Scientist: The target is the polyketide biosynthesis acyl-carrier protein AcpK, with the sequence MTVDDIRSLIEQAVRQVVPGIGERRIDASDSLEALGADSMDRADIVMDVLAGMQLRVPLVETFGPRDIGELATRLHALSGQSAQRRG

The starting minibinder is SILEALKKEIRDKFEAEIPPSEELNQLGELILDEAEEFFEAGTAVDLIEDFGQFMIDVVRERLEEGVPVSEIRGILEPLIEPMQ

A model of the two together, with the target as the first chain:
Amino acid sequence: MTVDDIRSLIEQAVRQVVPGIGERRIDASDSLEALGADSMDRADIVMDVLAGMQLRVPLVETFGPRDIGELATRLHALSGQSAQRRG
Amino acid sequence: SILEALKKEIRDKFEAEIPPSEELNQLGELILDEAEEFFEAGTAVDLIEDFGQFMIDVVRERLEEGVPVSEIRGILEPLIEPMQ
């Protein structure tokens, strides 16, 4: 699963979770907060994306990123680390 | 200790942002217990601090919306272990 695939999952989740997002353009430089997501909306978005990736990490491990691009990169890195630790 | 400093940071932020009450203080203790579990599991301290602030934000936002404290507890519990 590529970073672009993960970014698509994020956009899909944002459109499902954030009220009033509609057809608004979503850019990698947007933060979830700037798109209108409150703290619970952000958690819901990330949990939806993790489910779509079939990635089982604690929610706390997804914190740090400031925008959608950084979030996609972080989740991609977590998916690679999980695969390496399956040993 | 690093763990004591981490818990103090989160507790101070909770007390600064959340009105004191017996029920709300119990939510603060729930957050601190989970921070300790994450620390012992090896989670980076910066992430635990960010998660602690996130949990505080959820409590504050729900209180501002008039959500009963008993319902806020039910909102927090899935966030602690959503992937298990």

Colleague: All the structures and outcomes we discuss are computed predictions, judged at the interface, and none is measured.

Scientist: What does F51Y+F54Y do to the starting binder?

Colleague: It is inferior by the score. Both positions lie on the binder's third helix. Tyr54 gains a hydrogen bond to the backbone of target Ser39 but lets go of Ala43, and both new rings lose target Leu59. The added hydroxyls may suit this nonpolar patch poorly. The starting design remains our template, the best so far.

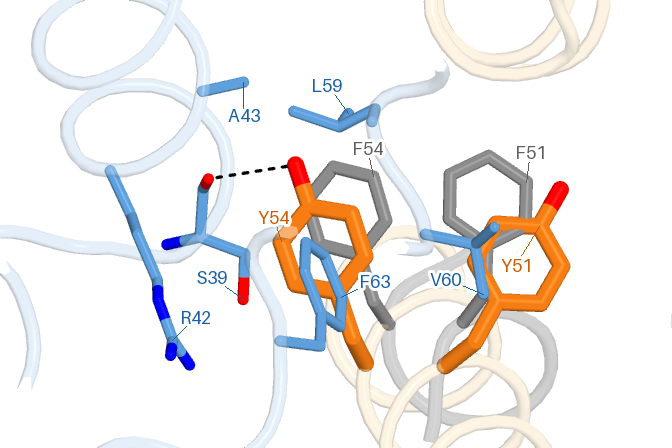
F51Y+F54Y beside target Ser39, Ala43, Leu59, Val60 and Phe63, with old side chains gray, new ones orange and target residues blue. Here and below, any dashes link polar atoms that lie close in one sampled model; a bond that most other predictions lack is treated as absent in the text.

Scientist: How about F51A+R62M+E65M?

Colleague: That candidate is predicted to be deleterious, and it has no reliable placement on the target. It removes the ring lying against target Leu59, Val60 and Phe63, along with the salt bridge from binder Arg62 to target Asp38. Those losses may outweigh any relief from removing binder Glu65's negative charge near that aspartate.

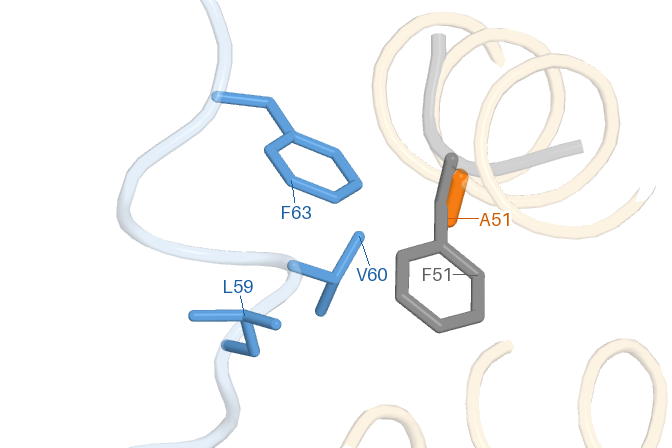
F51A with target Leu59, Val60 and Phe63.

Scientist: And E61R+M83E?

Colleague: It is inferior by the score, again with an uncertain pose. An arginine might seem a better neighbor for target Asp38, but binder Glu61 hydrogen-bonds to both the side chain and backbone of target Ser39, which arginine may be unable to match. Binder Met83 only grazes the target in the template.

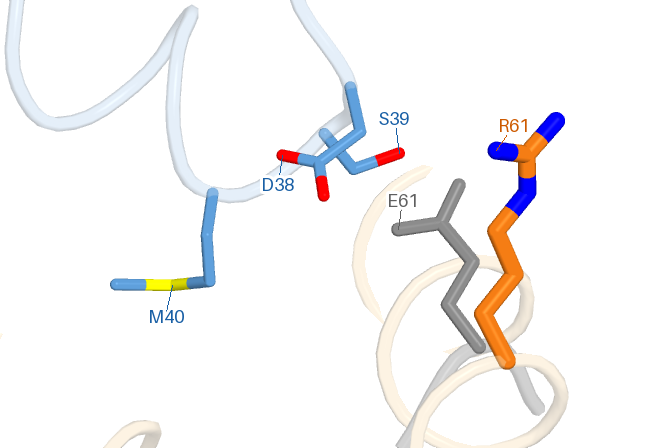
E61R laid onto the template's pose, near target Asp38, Ser39 and Met40.

Scientist: What happens with F51Y+V58E?

Colleague: The pair is predicted to be deleterious, and no dependable complex emerges. Binder Val58 rests against target Met40, so glutamate presumably brings a charge to a greasy contact, close to the acidic Asp38. Tyr51 could contribute too.

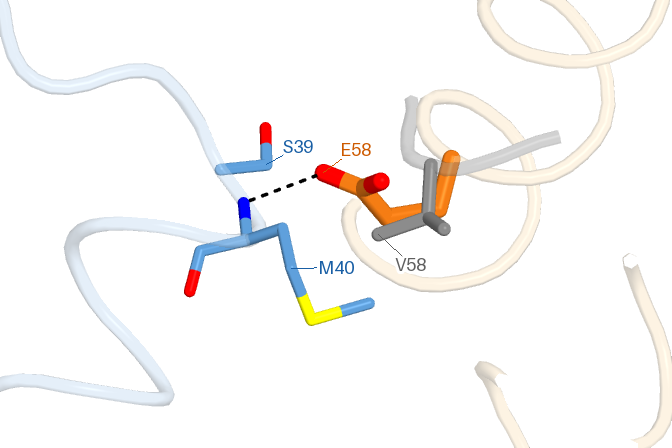
V58E with target Ser39 and Met40.

Scientist: Take L47E+E61A+M83L.

Colleague: It is far inferior by the score. The pose is unresolved, but the template shows what is at stake: binder Leu47 gives target Phe63 a nonpolar partner, and binder Glu61 makes hydrogen bonds to Ser39 that an alanine side chain cannot.

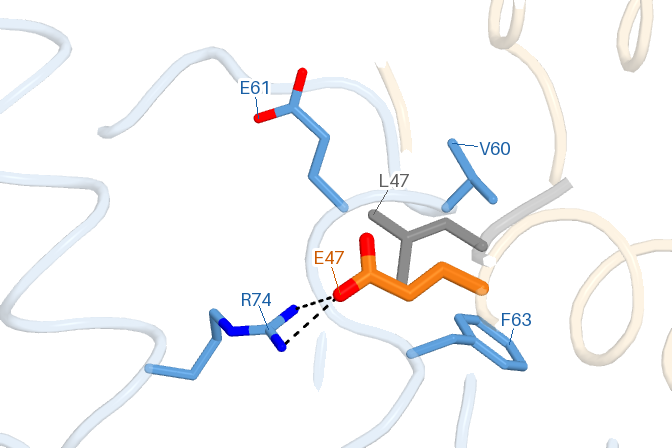
L47E with target Val60, Glu61, Phe63 and Arg74.

Scientist: What about T43A+F54L+E61Q?

Colleague: These are predicted to be strongly deleterious, leaving no trustworthy pose. They shrink the binder's loop residue against target Val60, remove the ring spanning Ser39, Ala43, Leu59 and Phe63, and neutralize the group that bonds to Ser39. Their separate effects cannot be untangled.

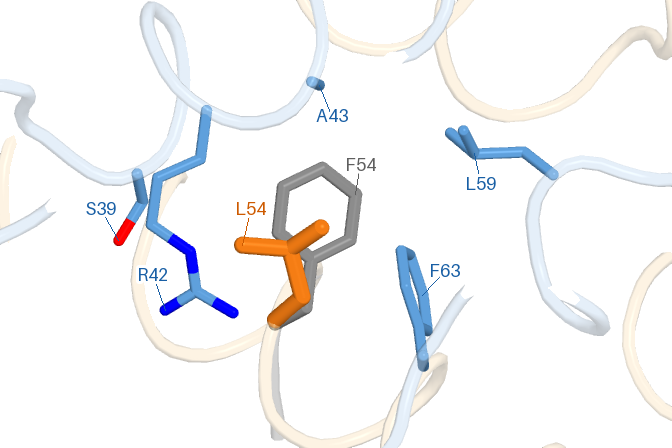
F54L with target Ser39, Ala43, Leu59 and Phe63.

Scientist: How does D46S+D50E+R62K fare?

Colleague: It is superior by the score and becomes the template. Binder Glu50 stays against target Phe63 and adds a hydrogen bond to the backbone of Gly64, plausibly thanks to its extra methylene. Lys62 trades the salt bridge with target Asp38 for contact with Met40, and binder Glu61 settles against Ser39. Position 46 has no stable contact before or after.

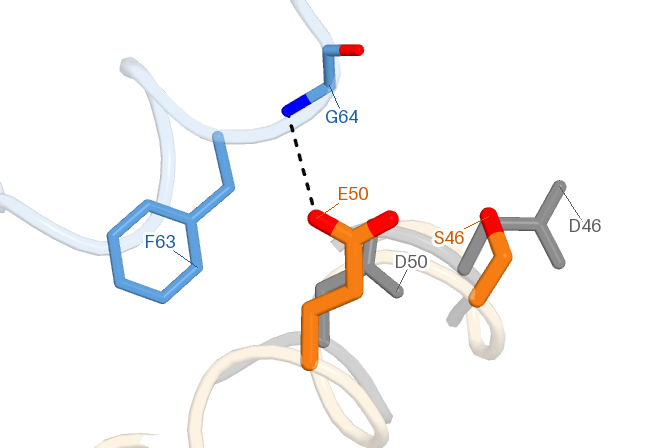
D50E and D46S with target Phe63 and Gly64.

Scientist: From there, what does E61R+E65A do?

Colleague: It is predicted to be strongly deleterious. Both mutations remove negative charge near target Asp38, yet Arg61 merely brushes the surface, giving up the hydrogen bonds to target Ser39 and the Met40 backbone. Ala65 makes no lasting contact, and binder Glu50 loses its bond to Gly64. I infer that those bonds matter more than the nearby repulsion.

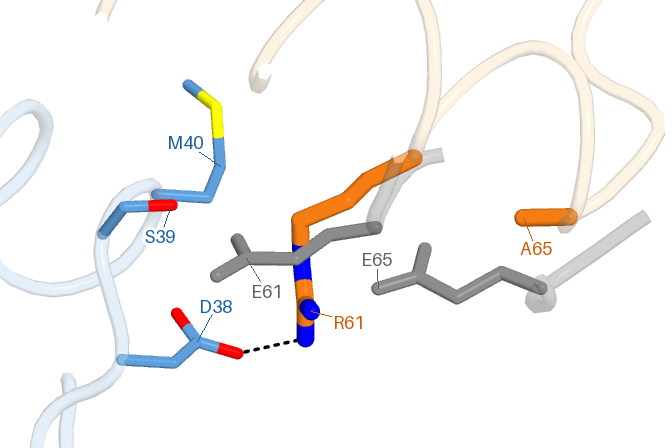
E61R+E65A with target Asp38, Ser39 and Met40.

Scientist: And F38M+F54W?

Colleague: That pair is inferior by the score. Met38, on the binder's second helix, keeps the contact with target Val60. Trp54 retains the old ring's partners, adds target Arg42 and hydrogen-bonds to the Ser39 backbone. The contacts don't explain this decline.

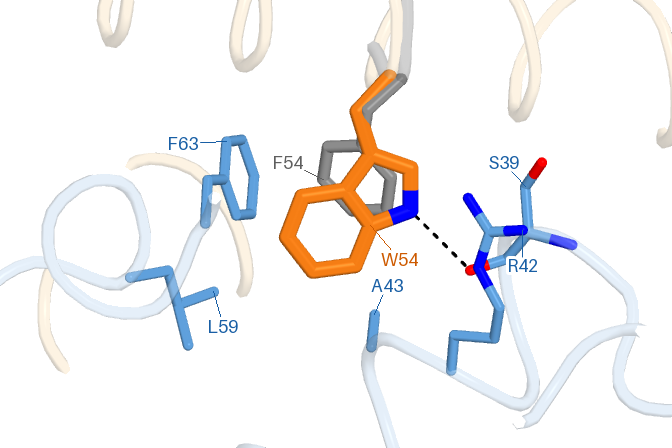
F54W with target Ser39, Arg42, Ala43, Leu59 and Phe63.

Scientist: What comes of L47M+V58I+K62W?

Colleague: The combination is predicted to be deleterious. Ile58 reaches target Met40 as well as Ser39, and Trp62 stays on Met40. However, the binder's new Met47 leaves target Phe63 for Val60 and Glu61. Losing that aromatic partner is a possible cost.

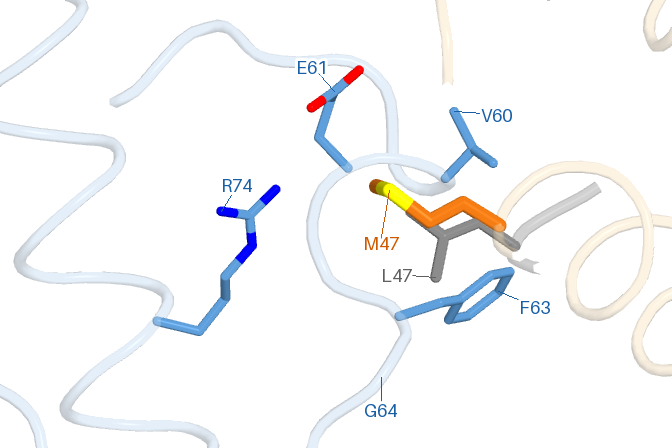
L47M with target Val60, Glu61 and Phe63.

Scientist: Consider F38W+I48Y+F54R.

Colleague: By the score it is far inferior, and its position on the target is uncertain. Binder residues 38 and 48, both near target Val60, grow bulkier, while Arg54 brings a positive charge to a mostly nonpolar site beside target Arg42. Crowding or repulsion could be responsible.

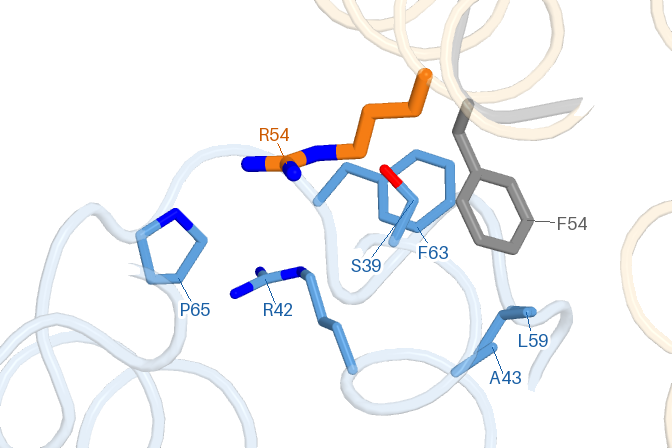
F54R with target Ser39, Arg42, Ala43, Leu59 and Phe63.

Scientist: What about T43I+F51E+F54A?

Colleague: It is predicted to be strongly deleterious, with no credible docking. Both binder rings against target Phe63 disappear, one for a charge and one for a methyl group. That probably strips too much nonpolar surface, and it tells us little about Ile43 near target Val60.

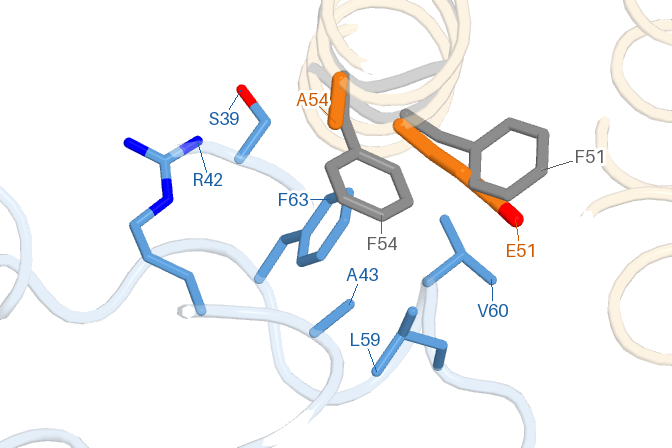
F54A and F51E laid onto the template's pose, near target Ala43, Leu59, Val60 and Phe63.

Scientist: And L47F+V58H?

Colleague: Those two are far inferior by the score, and the pose is again doubtful. Rings replace the binder's branched side chains against target Phe63 and Ser39, and may simply not fit there.

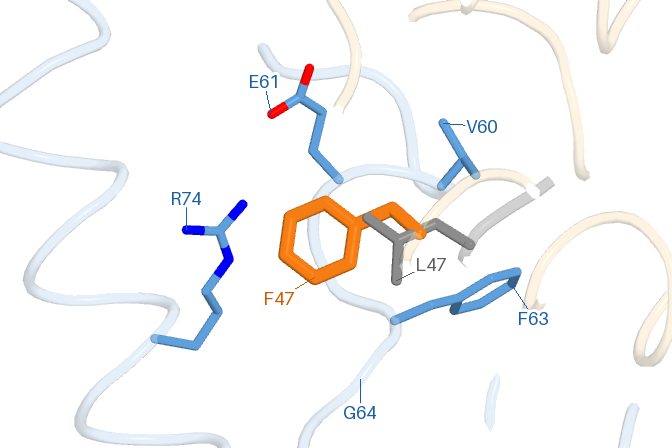
L47F with target Val60, Glu61, Phe63 and Gly64.

Scientist: How does E50W+D57H turn out?

Colleague: It is predicted to be strongly deleterious. Trp50 still meets target Phe63 but loses the hydrogen bond to the Gly64 backbone. Binder position 57 only skims target Ser39 with either residue, so the lost bond is the more visible suspect.

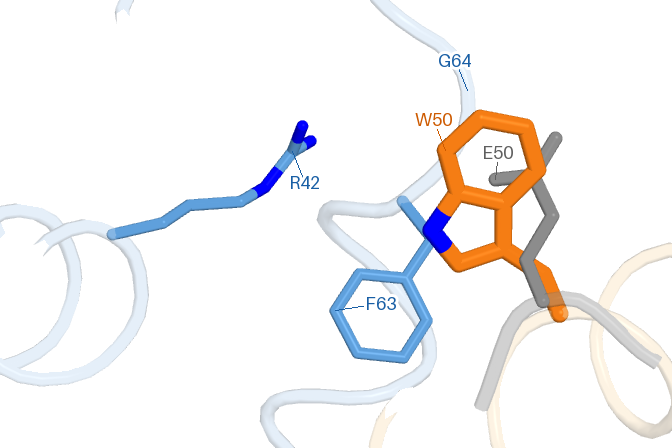
E50W with target Arg42, Phe63 and Gly64.

Scientist: What does T43A+M83F give?

Colleague: A candidate that is inferior by the score. Near the binder's C-terminus, Phe83 gains contact with target Pro58 and a backbone hydrogen bond to Arg56, where methionine has no steady partner. But the binder's Ala43 loses target Val60, which may cost more than the tail gains.

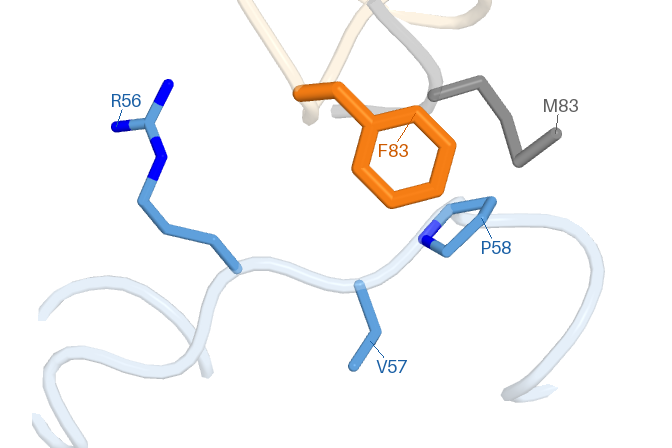
M83F, with the old binder laid onto the new pose, near target Arg56, Val57 and Pro58.

Scientist: And T43I+F54H?

Colleague: This pair is predicted to be beneficial, so it carries forward. Ile43 holds target Val60 and extends to target Glu61, as suits a larger nonpolar side chain. His54 gives up target Ala43 and Leu59, keeps Ser39 and Phe63, meets Arg42 and hydrogen-bonds to the Ser39 backbone. Binder Leu79 picks up Ala43. Tyrosine and tryptophan make that same bond in inferior candidates, so it is unlikely to be the whole explanation.

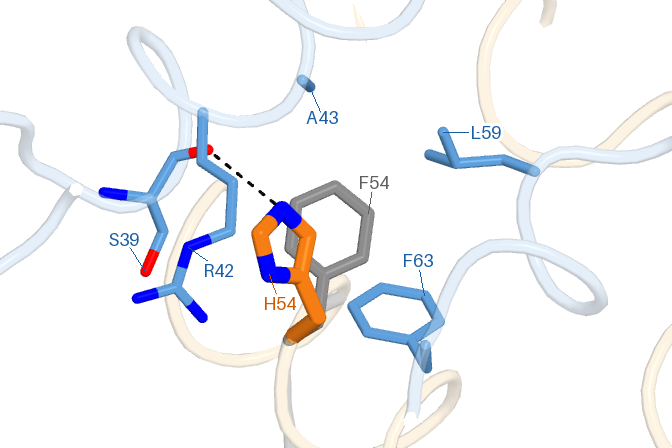
F54H with target Ser39, Arg42, Ala43, Leu59 and Phe63.

Scientist: What is the effect of F38D+P78K?

Colleague: It is superior by the score and is the new template. The binder's Asp38 loses the ring's contact with target Pro58 and hardly reaches Val60. On the fourth helix, Lys78 lies along target Met47, which proline only grazes. Binder Phe51 regains target Leu59, though His54 loses Arg42 and Leu79 loses Met40 and Ala43. Lysine's long hydrocarbon stem may help, but neither mutation is tested alone.

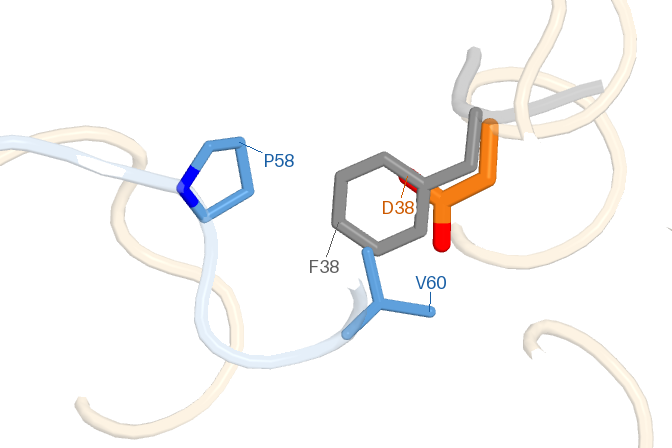
F38D with target Pro58 and Val60.

Scientist: How about E50Y+F51Y+V58A?

Colleague: They are predicted to be strongly deleterious, and no pose can be trusted. The binder loses the carboxylate at the target's Gly64 backbone, adds a hydroxyl near Leu59, Val60 and Phe63, and shortens the side chain against Ser39 and Met40. Any of these could matter.

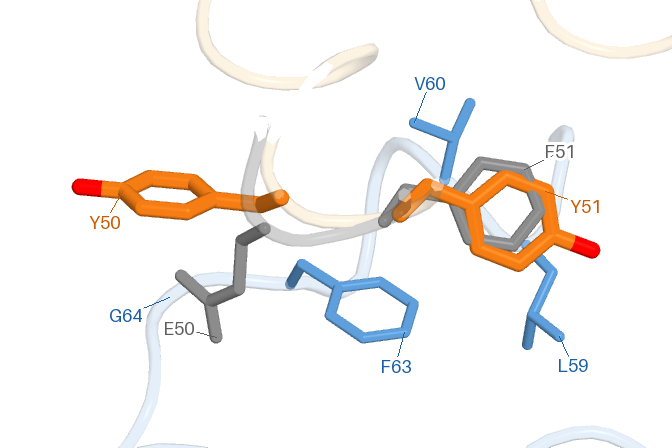
F51Y and E50Y with target Leu59, Val60, Phe63 and Gly64.

Scientist: And H54L+I75M+I80M?

Colleague: That candidate is superior by the score and is kept. Leu54 retains target Phe63 while surrendering Ser39 and its hydrogen bond. Met75 keeps target Met40, and Met80 has no steady contact. Salt bridges form from binder Lys62 to target Asp38 and from Lys78 to Asp44, perhaps offsetting Phe51's loss of Leu59 and binder Glu61's lost bond to the Met40 backbone. Leu54 also appears in an earlier, far inferior candidate, so its effect seems to depend on the accompanying residues.

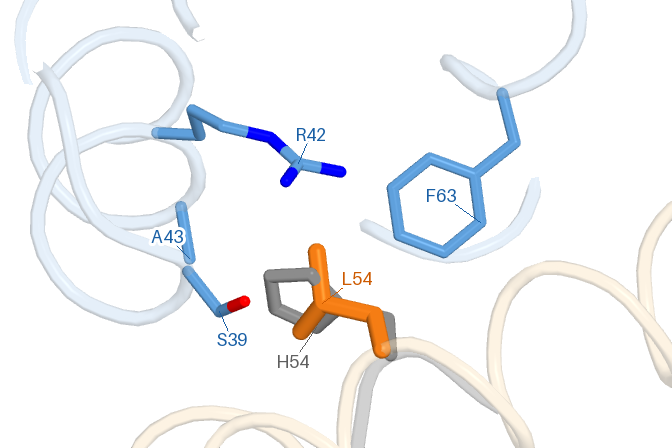
H54L with target Ser39, Arg42, Ala43 and Phe63.

Scientist: Which design is best overall?

Colleague: The one just described, which is far superior to the start by the score and has a confidently predicted interface. It combines F38D+T43I+D46S+D50E+F54L+R62K+I75M+P78K+I80M, giving SILEALKKEIRDKFEAEIPPSEELNQLGELILDEAEEDFEAGIAVSLIEEFGQLMIDVVREKLEEGVPVSEIRGMLEKLMEPMQ

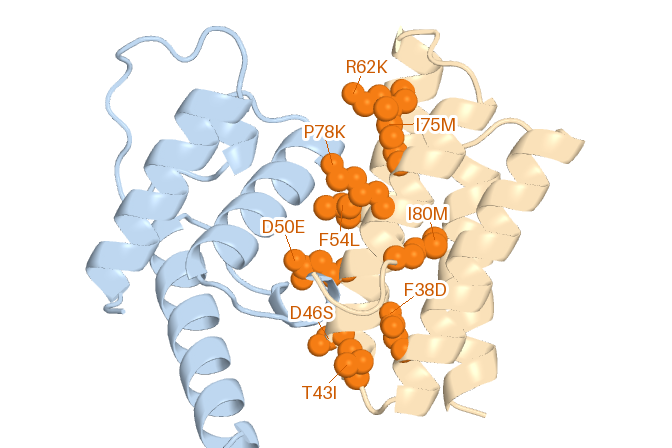
The final complex, with the target pale blue, the binder pale orange and side chains that differ from the start as orange spheres.

Scientist: So what does this target want from a binder?

Colleague: The predictions favor nonpolar cover for two patches, though these lessons all come from mutations made in groups. Around target Val60 and Phe63, they favor binder Ile43, Leu47 and Phe51, with leucine or histidine workable at 54. Around target Met40 and Met47, they favor Val58, Met75 and Leu79, with the binder's tail extending to target Arg56, Val57 and Leu59.

Among polar groups, they favor binder Glu50 reaching the target's Gly64 backbone and binder Glu61 bonding to Ser39. Lysines at 62 and 78 can lie against the two target methionines while pairing with Asp38 and Asp44.

They disfavor replacing binder Glu61 just to escape a like charge, or giving up Phe51, even for tyrosine. Candidates with charges at 47, 51, 54 or 58, rings at 47, 50 or 58, or alanine at 43 also fare poorly, and extra contacts alone do not ensure a better predicted interface.